Mutating a minibinder against an archaeal thioredoxin

The target was an archaeal thioredoxin, or possibly one domain of it, with this sequence: MVLVEIFGTGCARCKRMNRNVEIAVGDLEIDAEIRKIESLDAMIERGVMLTPALYVDGEAKVVGHVPCVEDIKQILLGEK

The starting binder was a helical miniprotein of 66 residues: SEEKEEIIEEIKEKLERIYERRKREPEEGETEEDIRESVEINYEYGVRYIDKTGDVDAGRAILNAL

The two are predicted to dock like this:
Amino acid sequence: MVLVEIFGTGCARCKRMNRNVEIAVGDLEIDAEIRKIESLDAMIERGVMLTPALYVDGEAKVVGHVPCVEDIKQILLGEK
Amino acid sequence: SEEKEEIIEEIKEKLERIYERRKREPEEGETEEDIRESVEINYEYGVRYIDKTGDVDAGRAILNAL
């Protein structure tokens, strides 16, 4: 099971990140837990400065932009 | 504290320009209300980051990313 954490303040870019991650996980048919983290205090504790941010298994993979679905798939496959 | 307040005030004065810039280049499907909320919450995040950490440089980076 892959842990996917999406950090964001709830804006349009954050929603697009969420949508793209869901599509990528569905396309790969992998067992993933997707967590949306929008608590400002939680983001500060994790040191997240730029949003949206995509963390996979606790490691920052993307910060400050929304990758396309294919880029997210590469990220998820490369962490196996 | 005085340096933090100066940065916060500086960015607050720029918020209208930031909002107008964002309106010219919206994200796909982003409404004007979405843009306003985005600007406001990211401003709040930058201020809170400074308040919680005392790291003015990091907070400025957050605010400048608007």

The site on the target had two main regions. One included Thr9, Cys11, Ala12 and the positively charged Arg13 and Arg16, with Asn20 and Val66 nearby. The other was largely hydrophobic, formed by Leu40, Met43 and Ile44 on a helix that also carried Asp41, and by the loop from Gly47 to Thr51.

All structures and binding effects here were computed, and would need confirmation by experiment. Each design was built on and compared with the baseline, meaning the best design up to that point.

Our model suggested that E30I+S38R+E44M hindered recognition of the target. In the starting binder, Glu30 had rested against target Ala12, Ser38 against Cys11 and Glu44 against Leu40. The mutant could not be placed reliably, so its contacts were unknown and no single mutation could be blamed.

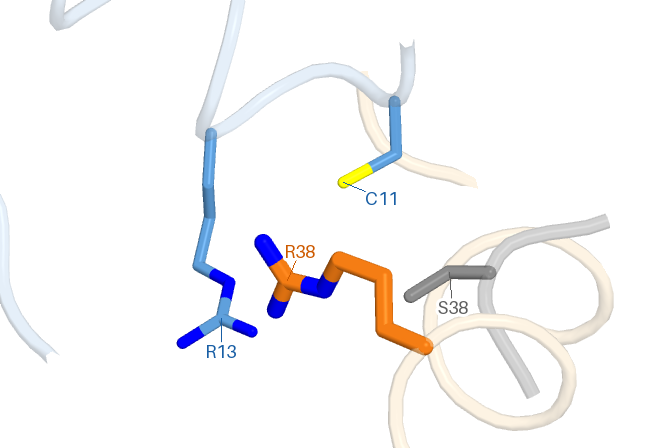
S38R near target Cys11 and Arg13, with the old side chain in gray, the new one in orange and target residues in blue. Only one of the repeated predictions is pictured each time, with dashes for its possible hydrogen bonds; the text follows the consensus of the predictions, so the two can differ.

S38A was a predicted loss for binding. It removed only the hydroxyl from a serine on the binder's second helix, next to target Cys11, yet no dependable complex emerged. The hydroxyl may have mattered, although the starting contacts did not show why.

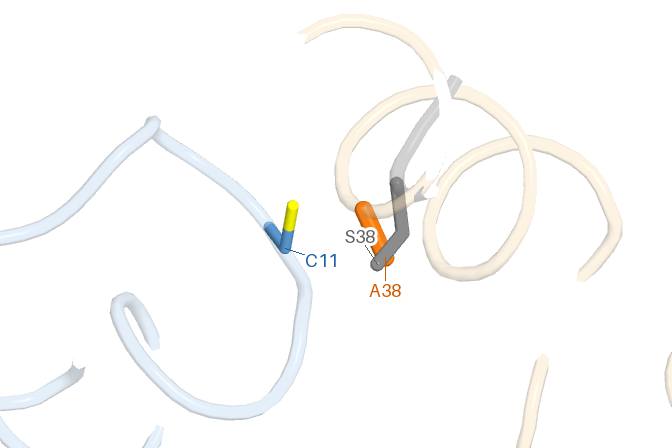
S38A laid onto the earlier design's pose, beside target Cys11.

Our calculations indicated that E30L disfavored complex formation. Leucine might have seemed a reasonable neighbor for target Ala12, but the binding arrangement became uncertain. Possibly this binder loop benefited from a negative charge near the target's arginines.

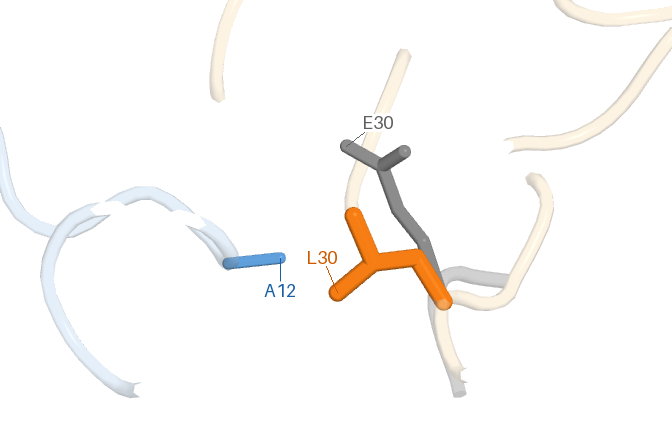
E30L overlaid on the earlier design's pose, beside target Ala12.

With R48M, binding was expected to be poorer. Binder Arg48, on the second helix, had lain across target Leu40 and Ile44 and formed a salt bridge with Asp41. Methionine offered a nonpolar chain without the charged tip, so losing the Asp41 pairing was a plausible cause, though there was no trustworthy structure to check.

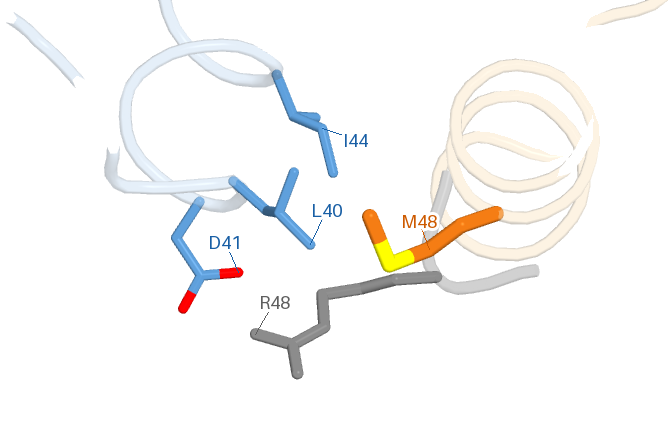
R48M with target Leu40, Asp41 and Ile44.

Put simply, E27Y+E30M+A58F was predicted to make the binder stick less tightly. Binder Glu27 had touched target Arg13 and paired with Arg16, Glu30 had met Ala12, and Ala58 on the third helix had met Met49. The mutations stripped negative charge from the loop and added bulk beside Met49. Either could have hurt, and the complex was too uncertain to tell.

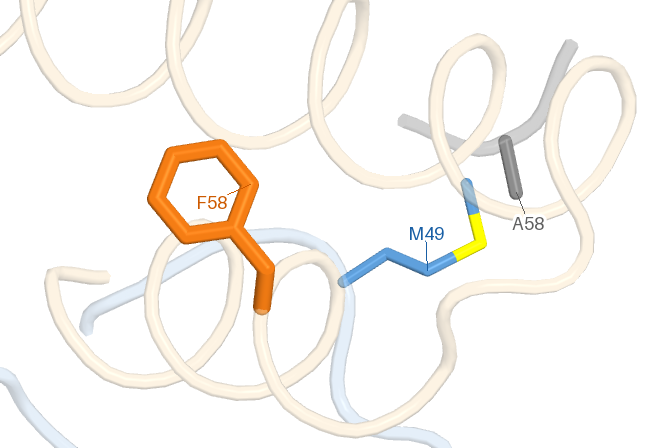
A58F laid onto the earlier design's pose, next to target Met49.

The model output for Y45L was essentially unaltered binding. Binder Tyr45, on the second helix, had packed against target Leu40, Met43 and Ile44 and hydrogen-bonded to the Val48 backbone. Leucine lost that bond but kept the packing and extended it to Met49 and Leu50. Elsewhere, binder Arg22 reached target Arg13, and binder Asn42 gained contact with Leu50 and a bond to the Thr51 backbone. These gains may have offset the loss. The starting design remained the baseline.

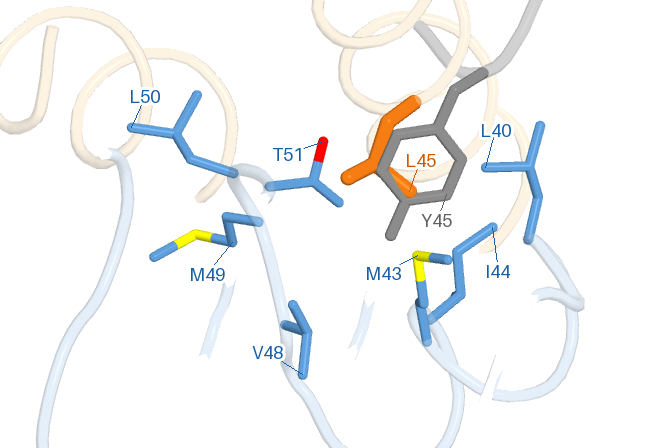
Y45L among target Leu40, Met43, Ile44, Val48, Met49 and Leu50.

Our model suggested that N42Q enhanced recognition of the target. Asn42, on the binder's second helix, had only grazed target Thr9 and Thr51. Glutamine hydrogen-bonded to the backbone of Met49 and Thr51 and lay against Leu50, presumably because its extra methylene brought the amide within reach of the loop. Binder Glu27 also traded packing for a salt bridge with target Arg13, and binder Glu37 met Cys11, while Glu30 and Arg48 drew back from target Ala12 and Leu40, respectively. N42Q was carried forward.

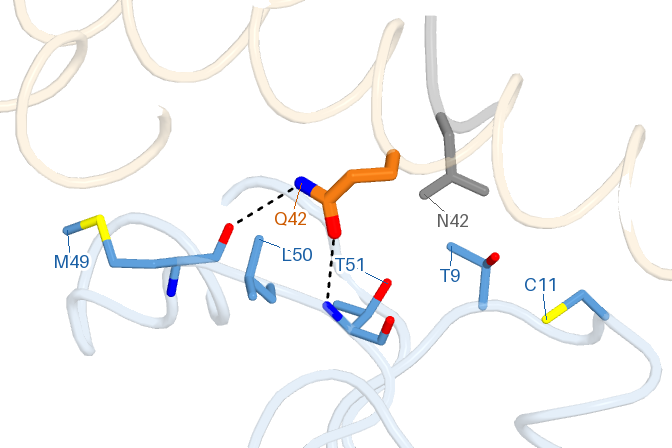
N42Q with target Thr9, Met49, Leu50 and Thr51.

A58W was a computed loss for binding. Binder Ala58 now scarcely reached target Met49, and tryptophan made fuller contact with it. However, binder Tyr45 lost hydrogen bonds to the backbone of target Met43 and Ile44, and binder Tyr49 left Gly47. The large ring may have shifted its neighbors enough to outweigh its own packing.

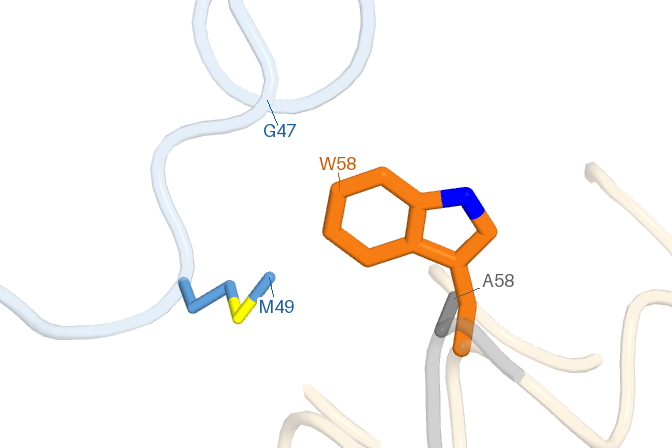
A58W near target Gly47 and Met49.

Our calculations indicated that R48Y favored complex formation. In this baseline, binder Arg48 only skimmed target Leu40, Asp41 and Ile44. Tyrosine packed against both hydrophobic residues and hydrogen-bonded to Asp41. Taken with the methionine result, this suggested that the position preferred a nonpolar body with a polar tip. The same Tyr45 and Tyr49 contacts disappeared as with A58W, so those losses alone were unlikely to explain that earlier result. R48Y joined the baseline.

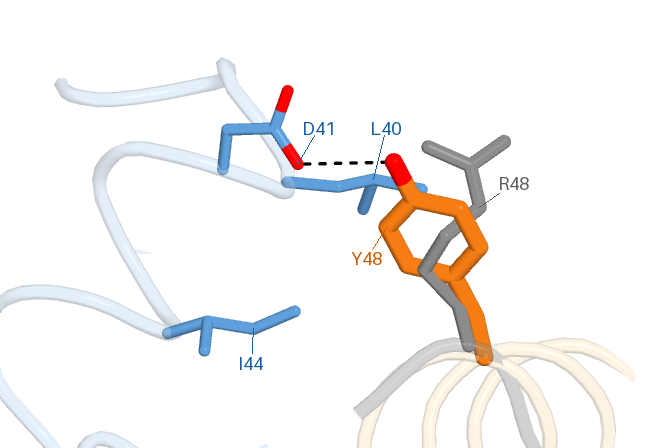
R48Y with target Leu40, Asp41 and Ile44.

With R22W+Y45V+I62Q, binding was expected to be far poorer. On the binder's first helix, Trp22 kept contact with target Arg13 and removed a like-charge pairing. On the third, Gln62 stayed against target Met49, reached Leu50 and added backbone hydrogen bonds along that loop. Val45, however, retained only target Leu40 and Met49, giving up Met43, Ile44 and Val48. Binder Ala61 and Ala65 also lost their contacts with the loop. The short valine may have covered the hydrophobic patch poorly, but its effect was not isolated.

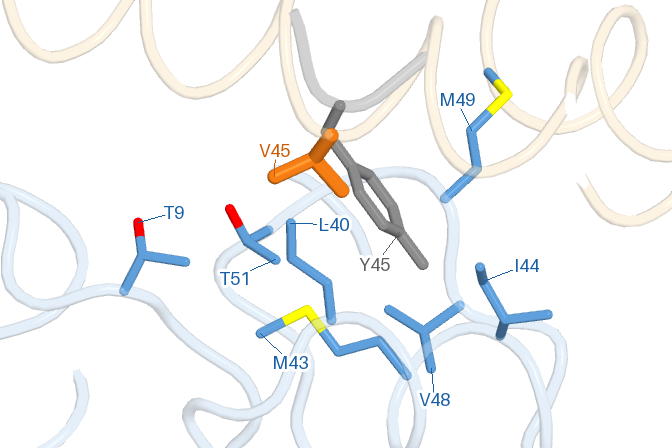
Y45V among target Leu40, Met43, Ile44, Val48 and Met49.

In short, D34Y+Q42N+A61V was predicted to make the binder stick much less tightly. Binder Asp34 had touched target Ala12, and Ala61 had touched Met49. No credible placement was found for the mutant. Q42N reversed an earlier gain and probably sacrificed bonds to the target backbone, though the larger residues at 34 and 61 could also have contributed.

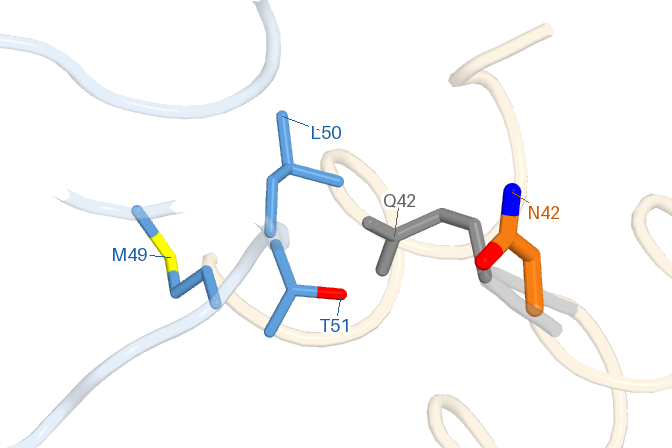
Q42N beside target Met49, Leu50 and Thr51.

The model output for E30K+E37R+Y45M was severely impaired binding. Binder Glu30 had been at the fringe of target Arg13 and Arg16, Glu37 had contacted Cys11 and bonded to the Ala12 backbone, and Tyr45 had covered the hydrophobic patch. The new contacts could not be established. Charge repulsion from the target's arginines and loss of the tyrosine were both reasonable explanations.

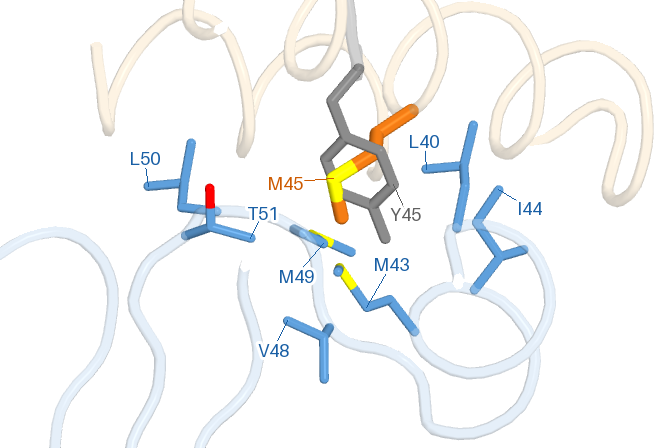
Y45M among target Leu40, Met43, Ile44, Val48 and Met49.

Our model suggested that E28D+Y49R+K52H hindered recognition of the target. In the binder loop, Asp28 made only glancing contact with target Arg16, as glutamate had. On the second helix, Arg49 kept the tyrosine's contacts with target Ile44 and Met49 and added a bond to the Val48 backbone, while His52 stayed against Ile44. The contacts did not explain the decline.

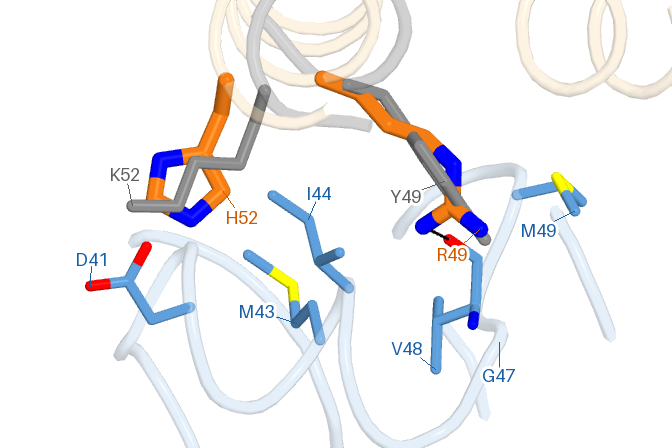
Y49R and K52H near target Ile44, Val48 and Met49.

E28Q+D34E+G46S was a predicted gain for binding. Where binder Glu28 had hardly engaged the target, Gln28 lay against Arg16 and hydrogen-bonded to Arg16, Asn20 and the Val66 backbone. An amide can both donate and accept hydrogen bonds, which may have suited these partners. Binder Glu34 kept the contact with target Ala12, and position 46 still had no consistent contact. Binder Glu30 also gained a salt bridge with Arg16, and Tyr45 reached target Thr51. Gln28 was the most visible change, but it was not tested alone. All three mutations were kept.

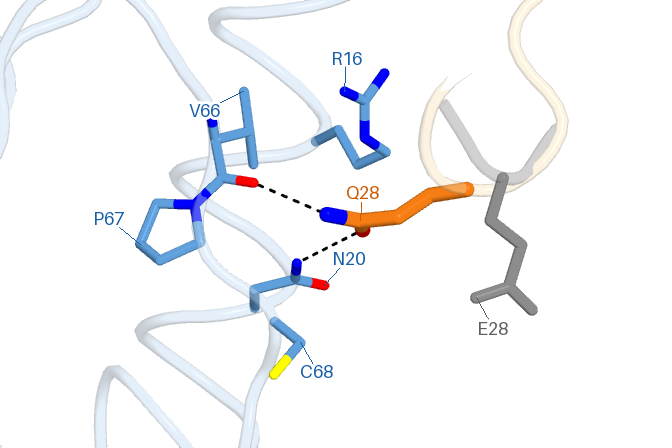
E28Q with target Arg16, Asn20 and Val66.

Our calculations indicated that Q28H+E30R+Y48I disfavored complex formation. Binder His28 lost the glutamine's hydrogen bonds. Arg30 put positive charge beside target Arg13 and Arg16, where glutamate had formed salt bridges, and binder Glu27 lost its bridges to them as well. Ile48 lost the bond to target Asp41 and only brushed Leu40 and Ile44. Each mutation removed something plausibly useful, so their shares could not be separated.

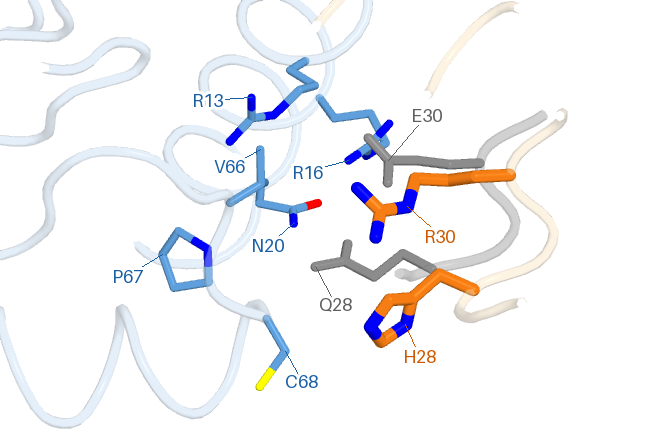
E30R and Q28H near target Arg13, Arg16, Asn20 and Val66.

With I41K+A61Q+A65M, binding was expected to be better. On the binder's third helix, Ala65 had touched only target Leu50, whereas methionine spanned Met49 and Leu50, and Gln61 preserved the contact with Met49. On the second helix, Lys41 made less contact with target Cys11 than isoleucine had. Binder Arg22 gained packing against target Arg13, while Glu30 lost its bridge to that residue and Tyr45 its packing against Val48. Fuller coverage of the hydrophobic loop may have outweighed those losses, but the gain belonged to the whole set, which became the baseline.

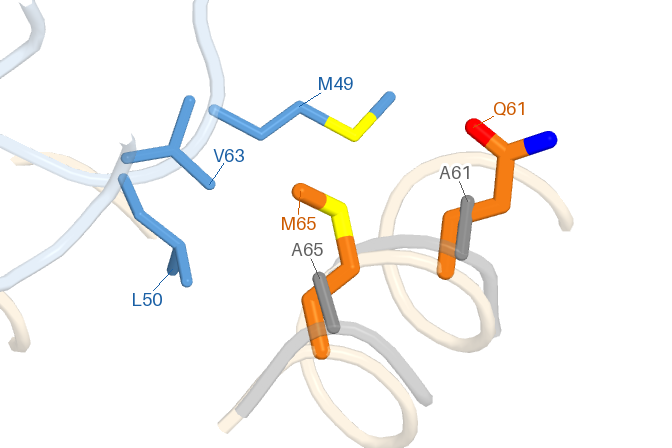
A65M and A61Q near target Met49, Leu50 and Val63.

Put simply, E2R+I11L+D51E was predicted to leave the binder sticking about as before. Positions 2 and 11 on its first helix and 51 on its second had no persistent target contact before or after mutation, which probably explained the neutral result. The mutations were not kept.

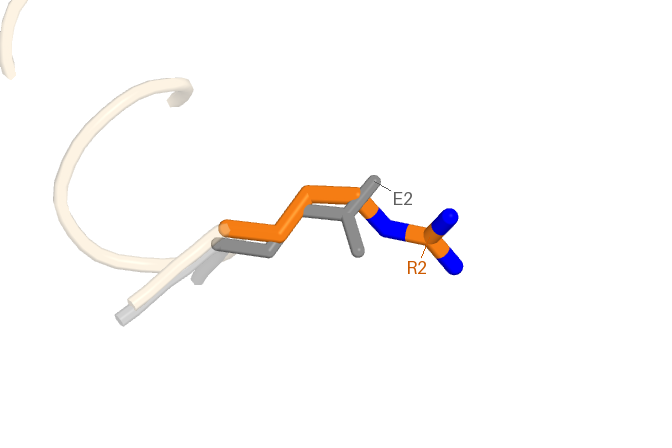
E2R, with no target residue close enough to be drawn.

The best design overall was E28Q+D34E+I41K+N42Q+G46S+R48Y+A61Q+A65M, which had a confidently modelled interface and was predicted to bind far better than the start. Its sequence was: SEEKEEIIEEIKEKLERIYERRKREPEQGETEEEIRESVEKQYEYSVYYIDKTGDVDAGRQILNML

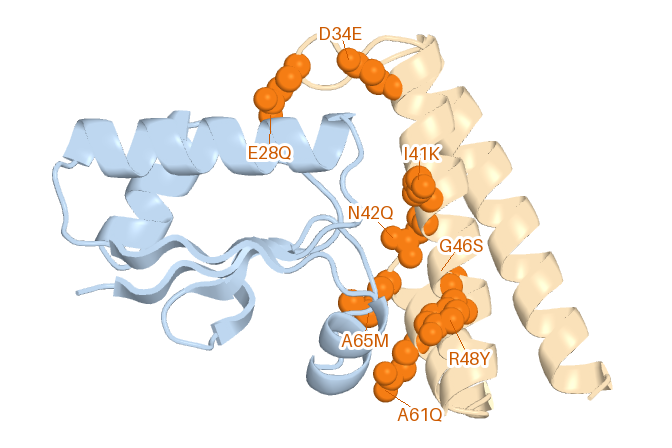
The whole final complex, with the target in pale blue, the binder in pale orange and side chains that differ from the start as orange spheres.

Taken together, the predictions favored an interface centered on the binder's second helix. The clearest preferences, each shown by a single mutation, were glutamine at 42, long enough to bond to the backbone of target Met49 and Thr51, and tyrosine at 48, which covered Leu40 and Ile44 while bonding to Asp41. Position 45 suited a sizeable hydrophobic side chain, with leucine matching tyrosine in the starting design. Around this center, binder Tyr49, Lys52, Gln61, Ile62, Met65 and Leu66 collectively covered target Ile44, Met49 and Leu50.

At the target's basic region, the predictions favored acidic binder residues at 27 and 30, facing Arg13 and Arg16, and a glutamine at 28 reaching Asn20 and Val66, although much of that evidence came from combined mutations. Serine at 38 was preferred to alanine. The predictions argued against tryptophan at 58, leucine at 30 and methionine at 48 and, less directly, against positive charge at 30 or 37, valine at 45 and isoleucine at 48. They also gave no assurance that an added contact would help, since several designs gained packing or hydrogen bonds and still fared worse.